Client: The target is YjcQ protein from Lachnospiraceae, possibly one domain of it, and the binder is a nanobody. Residues are numbered straight along each chain, not by an antibody scheme.
Target sequence: MKRGIDMGTQLSKDADKLLCILYKKYLDKRKENVPKNDAKLCGGSNLIRDTLVPNWSLSDVDNTCWELSRAGMLKVNGSNNSIYLVWLSDSGIVYMENRFKNGVKEVTEFLTSFIP
Starting nanobody, the first parent sequence: QVQLQESGGGLVQAGGSLRLSCAASGSLFSFNAVGWYRQAPGKEREQVAGINIKGSTNYADSVKGRFTISRDNDTVYLQMNSLKPEDTAVYYCAALDVLDRLRGKGYDYWGQGTQVTVSS

In silico complex, binder last:
């Protein structure tokens, strides 16, 4: 079932991690002067897996992107196991800006918590 | 793209001190870890010291108690005390993007190096 924002639902650990990874990449692009609308583009699920989370199965990447889309954090273009394109949504960016007020430093600190 | 530049190297007599600096063209806050490596001629590059985003440090056994790594927002320092001729090497600053670390990659950002020469 693909549905919109589920208000009040917390993200799974994997979804939270992936969102922070995508947001960190967005911030890196913005630091390199990539325009905002271009920096929001994350690519398809194959690209996300291959360049950002190669340890994950493609199925896990797909399912996590759909979870994030239902939570309003991502926009996803695709079907079932065929995600063509992913963006950070404007709501997702606002959410992450409010969560990480000190920007990339806080995102990096949070992501460091996943390092064994 | 972030670029790293070392400074503070030079010639010093044994027992002396030097302070190396590593400046980034951007913020070091994108990196899980920043560290110092050294390479003497004909030898393998070795890690000397590292510091992570949370401030935790690590040192090679050969420099513990003599070298101190520290950082501020955009600069990492290596204070080298009680220098020995064995410390003679090119010292490199290196940084590890948190995204690279999470996917098991090694350091991809390196400075050009600064020579440290310790005379006996």
């Amino acid at each position: 079932m693909k549905r919109g924002i589920d208000m009040g639902t917390q993200l799974s650990k994997d979804a939270d991690k992936l969102l922070c990874i995508l947001y960190k990449k967005y911030l890196d692009k913005r630091k390199e002067n990539v325009p905002k609308n271009d920096a929001k583009l994350c690519g398809g699920s194959n690209l996300i897996r291959d360049t950002l989370v190669p340890n994950w199965s493609l199925s896990d990447v797909d399912n996590t992107c759909w979870e994030l889309s239902r939570a309003g954090m991502l926009k996803v273009n695709g079907s079932n196991n065929s995600i063509y394109l992913v963006w950070l949504s404007d709501s997702g960016i606002v959410y992450m800006e409010n969560r990480f007020k000190n920007g990339v430093k806080e995102v990096t600190e949070f992501l460091t918590s996943f390092i064994p | 793209q972030v670029q790293l530049q070392e400074s503070g190297g030079g010639l010093v007599q044994a027992g002396g001190s030097l302070r190396l600096s590593c400046a980034a063209s951007g913020s070091l806050f994108s990196f899980n870890a920043v560290g110092w490596y050294r390479q003497a001629p004909g030898k393998e590059r070795e890690q000397v010291a590292g510091i992570n985003i949370k401030g935790s440090t690590n040192y090679a056994d050969s420099v513990k108690g003599r070298f101190t790594i520290s950082r501020d927002n955009d600069t990492v320092y290596l204070q080298m005390n009680s220098l020995k001729p064995e410390d003679t090497a090119v010292y490199y600053c290196a940084a590890l993007d948190v995204l690279d670390r999470l996917r098991g990659k090694g350091y991809d950002y390196w400075g050009q190096g600064t020579q440290v020469t310790v005379s006996s």

Consultant: Nobody has measured binding here; both the structures and the effects of each swap are computed by a prediction model.

Client: Had the designers chosen I53H in CDR2 together with R101L in CDR3, would the binder have held onto the target more firmly?

Consultant: No, much less firmly, by prediction. In the parent sequence, I53 rests against the target's T108, E109 and T112, and R101 lies against its I115. In the mutant, the model can't settle either new side chain in a reliable position. Histidine is more polar than isoleucine, which may cost greasy contact, but with two swaps at once the blame can't be assigned.

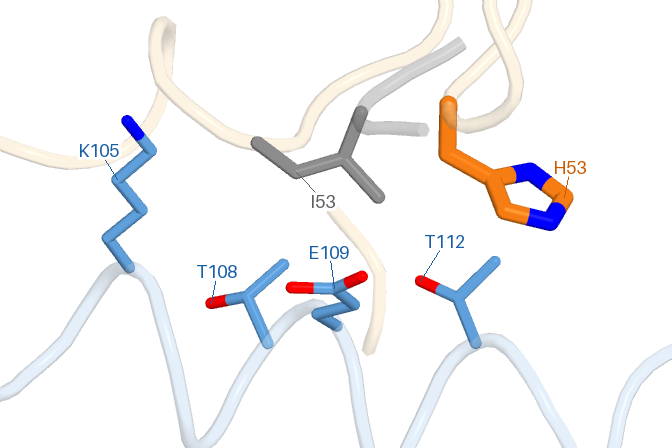
I53H in close-up, with the old side chain in gray, the new one in orange and target residues K105, T108, E109 and T112 in blue. Dashes in these pictures mark polar contacts in a single prediction; some don't hold up in repeat predictions, and the text doesn't count them.

Client: Before I put N32G in CDR1 and R103Q in CDR3 on the order sheet, tell me: do they hurt binding to the target?

Consultant: Yes, binding is predicted to suffer. N32 hydrogen-bonds to the target's T112; glycine has no side chain to do that and leaves only faint contact with T108 and T112. Q103 keeps R103's hydrogen bond to the backbone of target T51 and its contact with P54, but loses the packing against T51. Binder I53 picks up contact with the target's K105, which doesn't make up the difference. The lost N32 bond is a plausible cause, though the pair was never split.

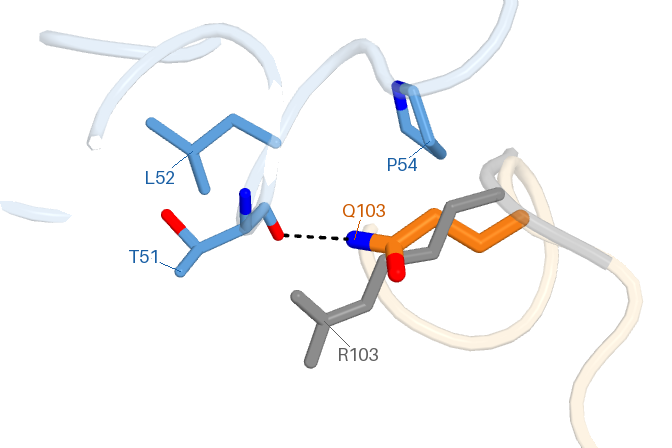
R103Q in close-up, with target residues T51, L52 and P54.

Client: After L102F in CDR3, still on the original parent sequence, how well does this binder bind?

Consultant: Probably much less well than before. L102 nestles among the target's I21, L111 and F114, a greasy cluster. Phenylalanine is greasy too, yet the model finds no dependable place for it. My inference is that its larger ring doesn't fit the space leucine fills.

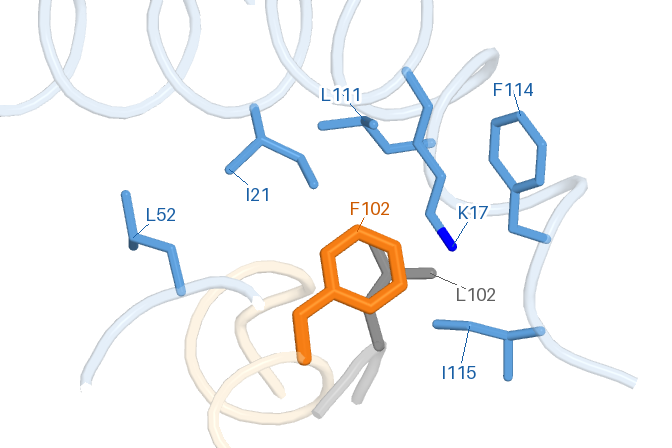
L102F in close-up, with target residues K17, I21, L52, L111, F114 and I115.

Client: Had the designers chosen V98T, also in CDR3, would the binder have held on more firmly?

Consultant: No, far less firmly, according to the model. V98 sits against the target's K24, T108 and L111, and T98 has no trustworthy position there. The two side chains are close in size, so the likely problem is polarity: threonine puts a hydroxyl where valine offers only hydrocarbon.

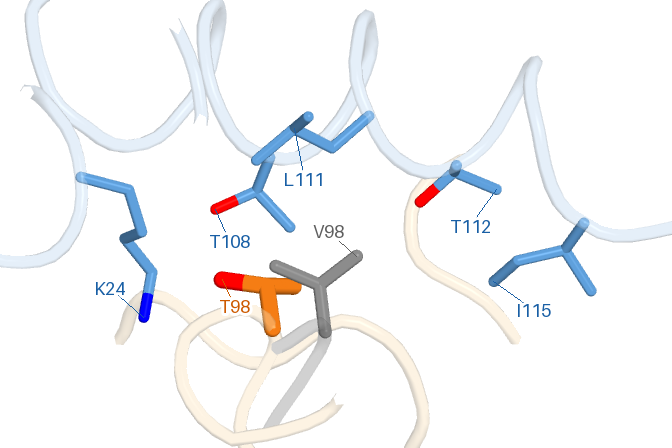
V98T laid onto the earlier design's pose, with target residues K24, T108, L111, T112 and I115.

Client: Before I put L102V on the order sheet, tell me: does it hurt binding?

Consultant: Yes, binding is expected to suffer badly. Where L102 fills the space between the target's I21, L111 and F114, V102 makes only glancing contact with K17, I21, L111 and I115. The hydrogen bond from binder N32 to target T112 disappears as well. Valine is greasy but shorter than leucine, so it probably leaves the space underfilled.

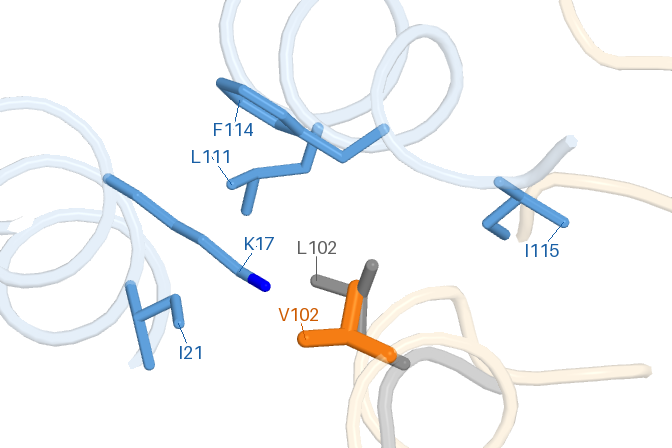
L102V in close-up, with target residues K17, I21, L111, F114 and I115.

Client: And after L102N, how well does this binder bind?

Consultant: Probably much less well than before. Asparagine is about leucine's size but polar, and the model can't place it with any assurance against the target's I21, L111 and F114. A polar group buried among greasy neighbors usually costs binding, which is the likely reason here.

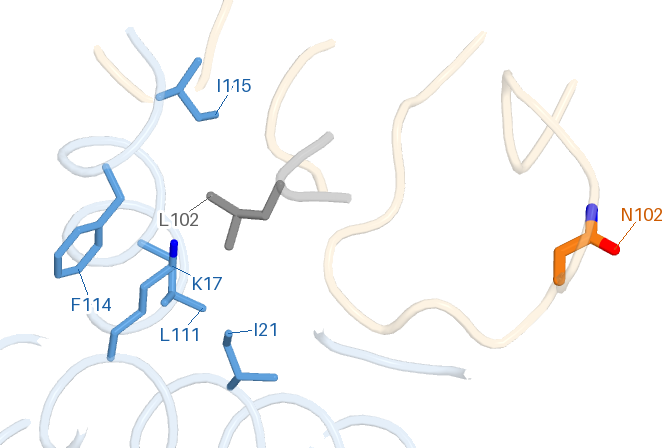
L102N laid onto the earlier design's pose, with target residues K17, I21, L111, F114 and I115.

Client: Had the designers chosen K54Y in CDR2 with V98F in CDR3, would the binder have held on more firmly?

Consultant: No, much less firmly, by prediction. K54 has only slight contact with the target's E109 and T112, while V98 is well packed against K24, T108 and L111. Neither replacement gets a reliable position. Phenylalanine may be too bulky for valine's spot, but K54Y came along with it, so the cause stays open.

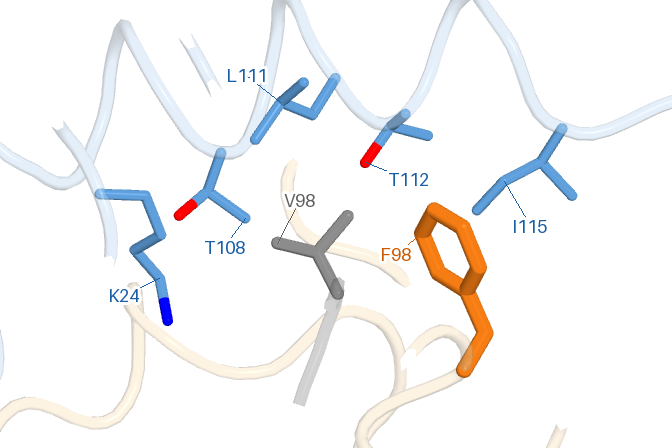
V98F laid onto the earlier design's pose, with target residues K24, T108, L111, T112 and I115.

Client: Before I put D97N and R101T on the order sheet, both in CDR3, tell me: do they hurt binding?

Consultant: Yes, the model has binding suffering heavily. D97 forms a salt bridge with the target's K24, although the target's D28, also negative, is close by. Asparagine has no charge, so it can't form that bridge, and this may explain the loss. R101 touches the target's I115, and its swap to threonine could also contribute. Neither new residue is placed with confidence.

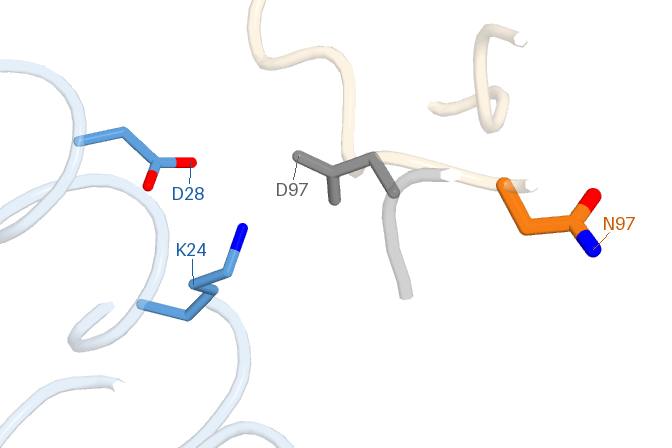
D97N laid onto the earlier design's pose, with target residues K24 and D28.

Client: After L102V again, this time with R103T, how well does this binder bind?

Consultant: Probably much less well than before. L102V was already predicted to be very damaging alone, and R103T doesn't rescue it. R103 hydrogen-bonds to the backbone of target T51 and packs on T51 and P54; in this mutant the model is unsure where either new side chain goes. Whether R103T does harm of its own can't be told from this pair.

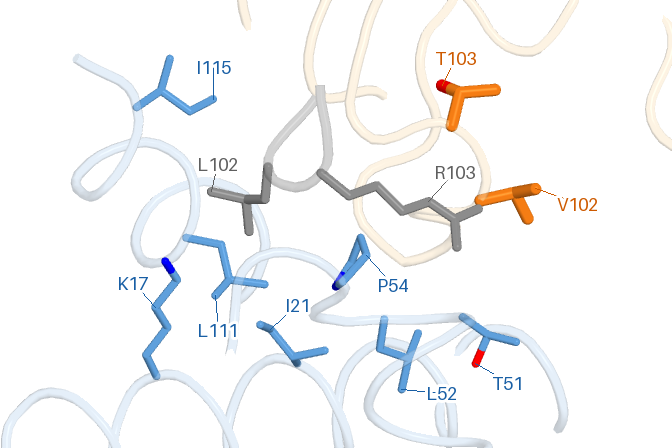
L102V and R103T laid onto the earlier design's pose, with target residues K17, I21, T51, L52, P54, L111 and I115.

Client: Had the designers chosen S56R in CDR2 with R103A in CDR3, would the binder have held on more firmly?

Consultant: Yes, more firmly, by prediction, and both swaps are carried into the parent sequence. The contacts don't explain it. A103 gives up the hydrogen bond to target T51's backbone and the packing on T51, keeping only P54. Residue 56 has no steady contact with the target before or after. All we can infer is that R103's hydrogen bond isn't essential.

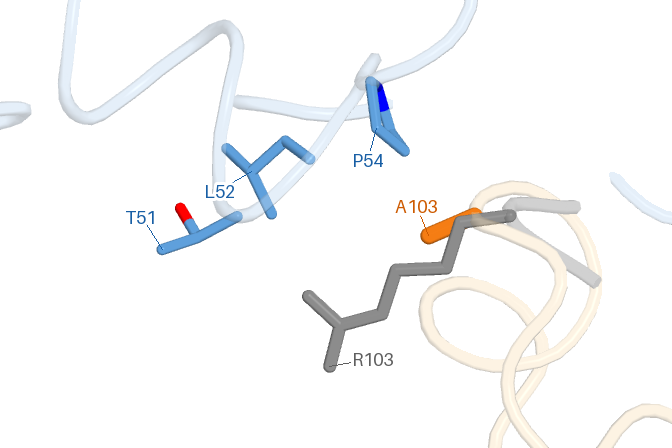
R103A in close-up, with target residues T51, L52 and P54.

Client: With that as the parent sequence, before I put N32H on the order sheet, tell me: does it hurt binding?

Consultant: No, it's actually predicted to help, and H32 joins the parent sequence. N32 hydrogen-bonds to the target's T112 and leans on I115. H32 does both and also packs on T112, while binder K54 gains contact with the target's E109. Histidine can hydrogen-bond as asparagine does, and its larger aromatic ring probably supplies the extra contact.

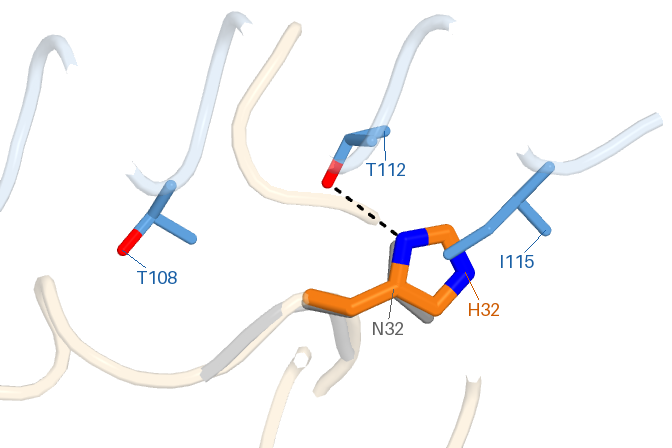
N32H in close-up, with target residues T108, T112 and I115.

Client: After F29Q in CDR1 and V98M in CDR3, how well does this binder bind?

Consultant: Probably much less well than before. Q29 keeps what F29 had: packing on the target's K105 and a hydrogen bond from its own backbone to T108. M98 stays on T108 and L111 and reaches T112 and I115, but loses K24. The whole binder shifts, H32 loses both its hydrogen bond to T112 and its packing there, and I53 also comes away from T112. Methionine's longer side chain may force that shift, though F29Q can't be ruled out.

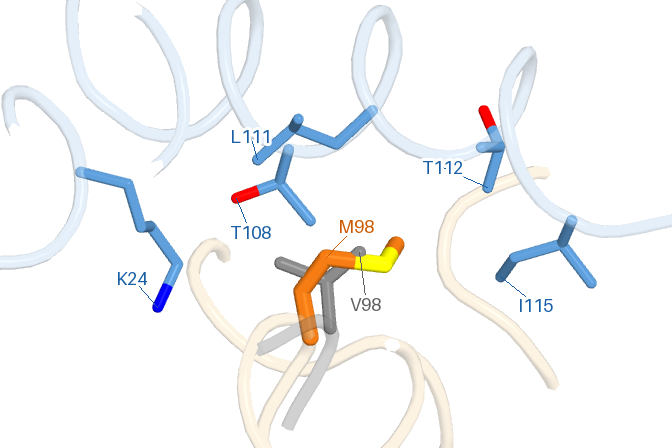
V98M in close-up, with target residues K24, T108, L111, T112 and I115.

Client: Had the designers chosen I53L with R101L, would the binder have held on more firmly?

Consultant: No, far less firmly, the model says. L53 keeps the target's T108 and E109 but drops T112, and L101 still touches I115. Elsewhere, H32 stops packing on T112 and I115, and K54 leaves E109. Binder L102 gains F114, and binder K105 gains a hydrogen bond to target T51's backbone, yet neither offsets the loss. Leucine is as greasy as isoleucine but shaped differently, which may matter at 53; the pairing leaves that uncertain.

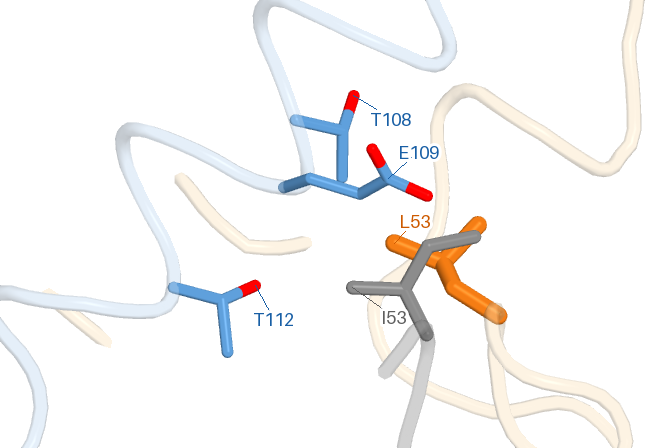
I53L in close-up, with target residues T108, E109 and T112.

Client: Before I put F29D in CDR1 and D108N in CDR3 on the order sheet, tell me: do they hurt binding?

Consultant: No, they're predicted to help, and both enter the parent sequence. D29 makes the same listed contacts as F29: packing on the target's K105 and a backbone hydrogen bond to T108. What changes is charge, and a negative aspartate beside a positive lysine is a plausible gain. Residue 108 has no steady contact with the target in either version, but its share can't be excluded.

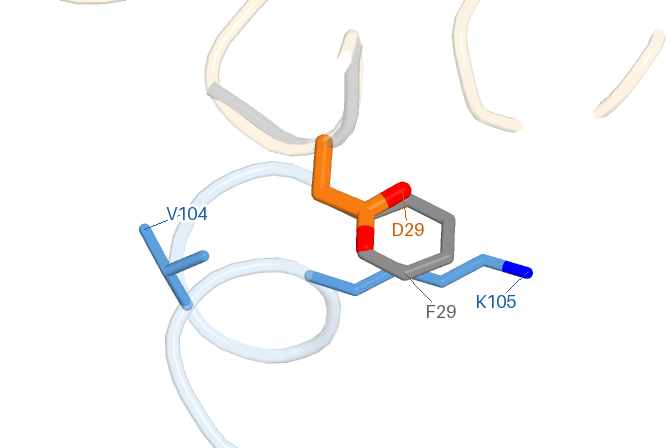
F29D in close-up, with target residues V104 and K105.

Client: From that new parent sequence, after D29G and R101Y, how well does this binder bind?

Consultant: Probably much less well than before. G29 has no side chain, so only a faint touch on the target's K105 remains, and the backbone hydrogen bond to T108 is gone too. Y101 still packs on I115, while K54 loses E109. Losing aspartate's charge and contact beside K105 may well matter, but R101Y could share the blame.

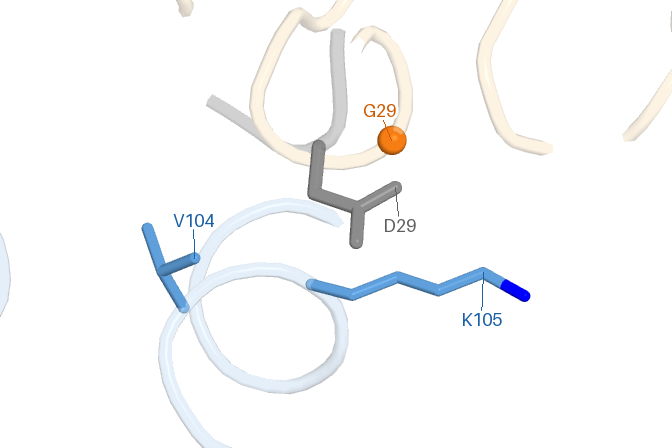
D29G in close-up, with target residues V104 and K105.

Client: Had the designers chosen R101S alone, would the binder have held on more firmly?

Consultant: No, about as firmly as before, by prediction, so R101 stays in the parent sequence. Both arginine and the much smaller serine rest against the target's I115. That suggests neither the length nor the positive charge of R101 is doing much for binding.

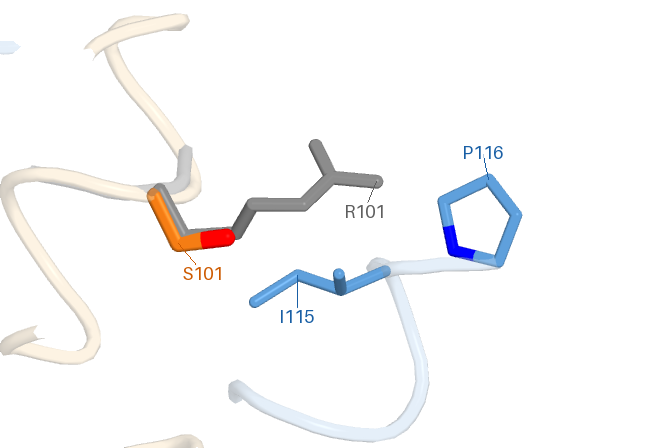
R101S in close-up, with target residues I115 and P116.

Client: Before I put F31L in CDR1 and D97N in CDR3 on the order sheet, tell me: do they hurt binding?

Consultant: Yes, binding is predicted to suffer. Residue 31 barely meets the target's T108 as either phenylalanine or leucine. D97, though, has its salt bridge with K24, and N97 is left with weak contact to K24 and D28. The lost charge pairing is the likelier cause, even if the pair doesn't prove it.

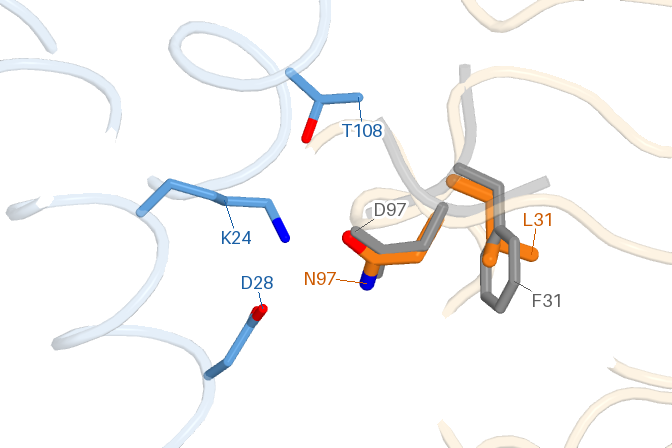
D97N and F31L in close-up, with target residues K24, D28 and T108.

Client: After I53R in CDR2 and A103L in CDR3, how well does this binder bind?

Consultant: Probably much less well than before. I53 now packs on the target's K105, T108, E109 and T112. R53 keeps T108 and gains a salt bridge with E109, but loses the rest. L103 adds L52 to the P54 contact. K54 moves from E109 to T112 and the backbone of I115, while H32 loses its hydrogen bond and packing at T112. One new salt bridge apparently doesn't repay the disruption, whichever swap causes it.

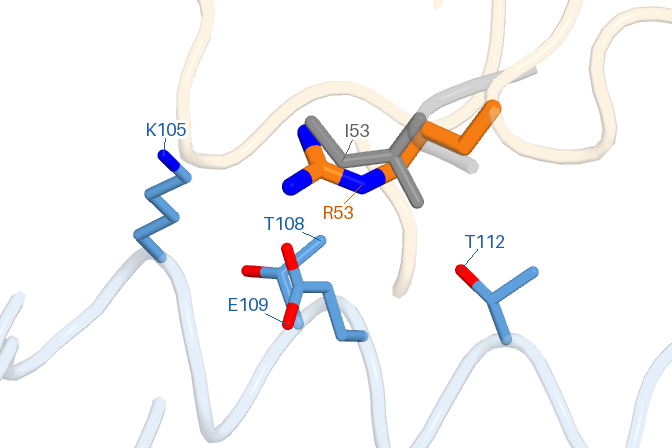
I53R in close-up, with target residues K105, T108, E109 and T112.

Client: So which sequence is the overall best?

Consultant: The parent sequence as it now stands, with F29D, N32H, S56R, R103A and D108N. It is predicted to bind far better than the starting nanobody.
Final sequence: QVQLQESGGGLVQAGGSLRLSCAASGSLDSFHAVGWYRQAPGKEREQVAGINIKGRTNYADSVKGRFTISRDNDTVYLQMNSLKPEDTAVYYCAALDVLDRLAGKGYNYWGQGTQVTVSS

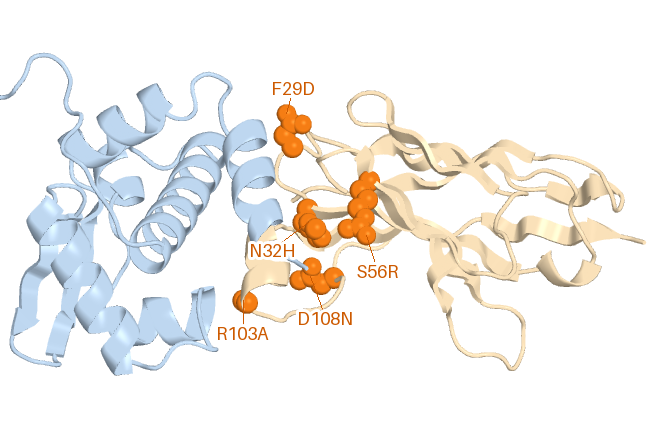
The whole final complex, with the target in pale blue, the binder in pale orange and the side chains that differ from the start as orange spheres.

Client: What does this target want from a binder, then?

Consultant: The predictions favor a greasy center with polar and charged contacts around it. Position 102 is the clearest case: it wants leucine against the target's I21 and L111, since larger, smaller and polar replacements all fail badly. Position 98 wants valine; threonine fails alone, while phenylalanine and methionine fail only in pairs. Keep isoleucine at 53 too, though histidine, leucine and arginine were all tried there alongside other swaps.

Around that center, histidine at 32 suits T112 and I115, and glycine there looks unwise. Aspartate at 97 suits K24, and both pairs that remove its charge are predicted to do worse. Aspartate at 29 probably suits K105, with some doubt because D108N came with it.

Position 101 is tolerant, at least of serine. At 103, alanine is acceptable and arginine's hydrogen bond is dispensable, but the credit for that gain is shared with S56R. Above all, avoid resizing or adding polarity at 102, and don't count on a new contact to make up for disturbing the ones already there.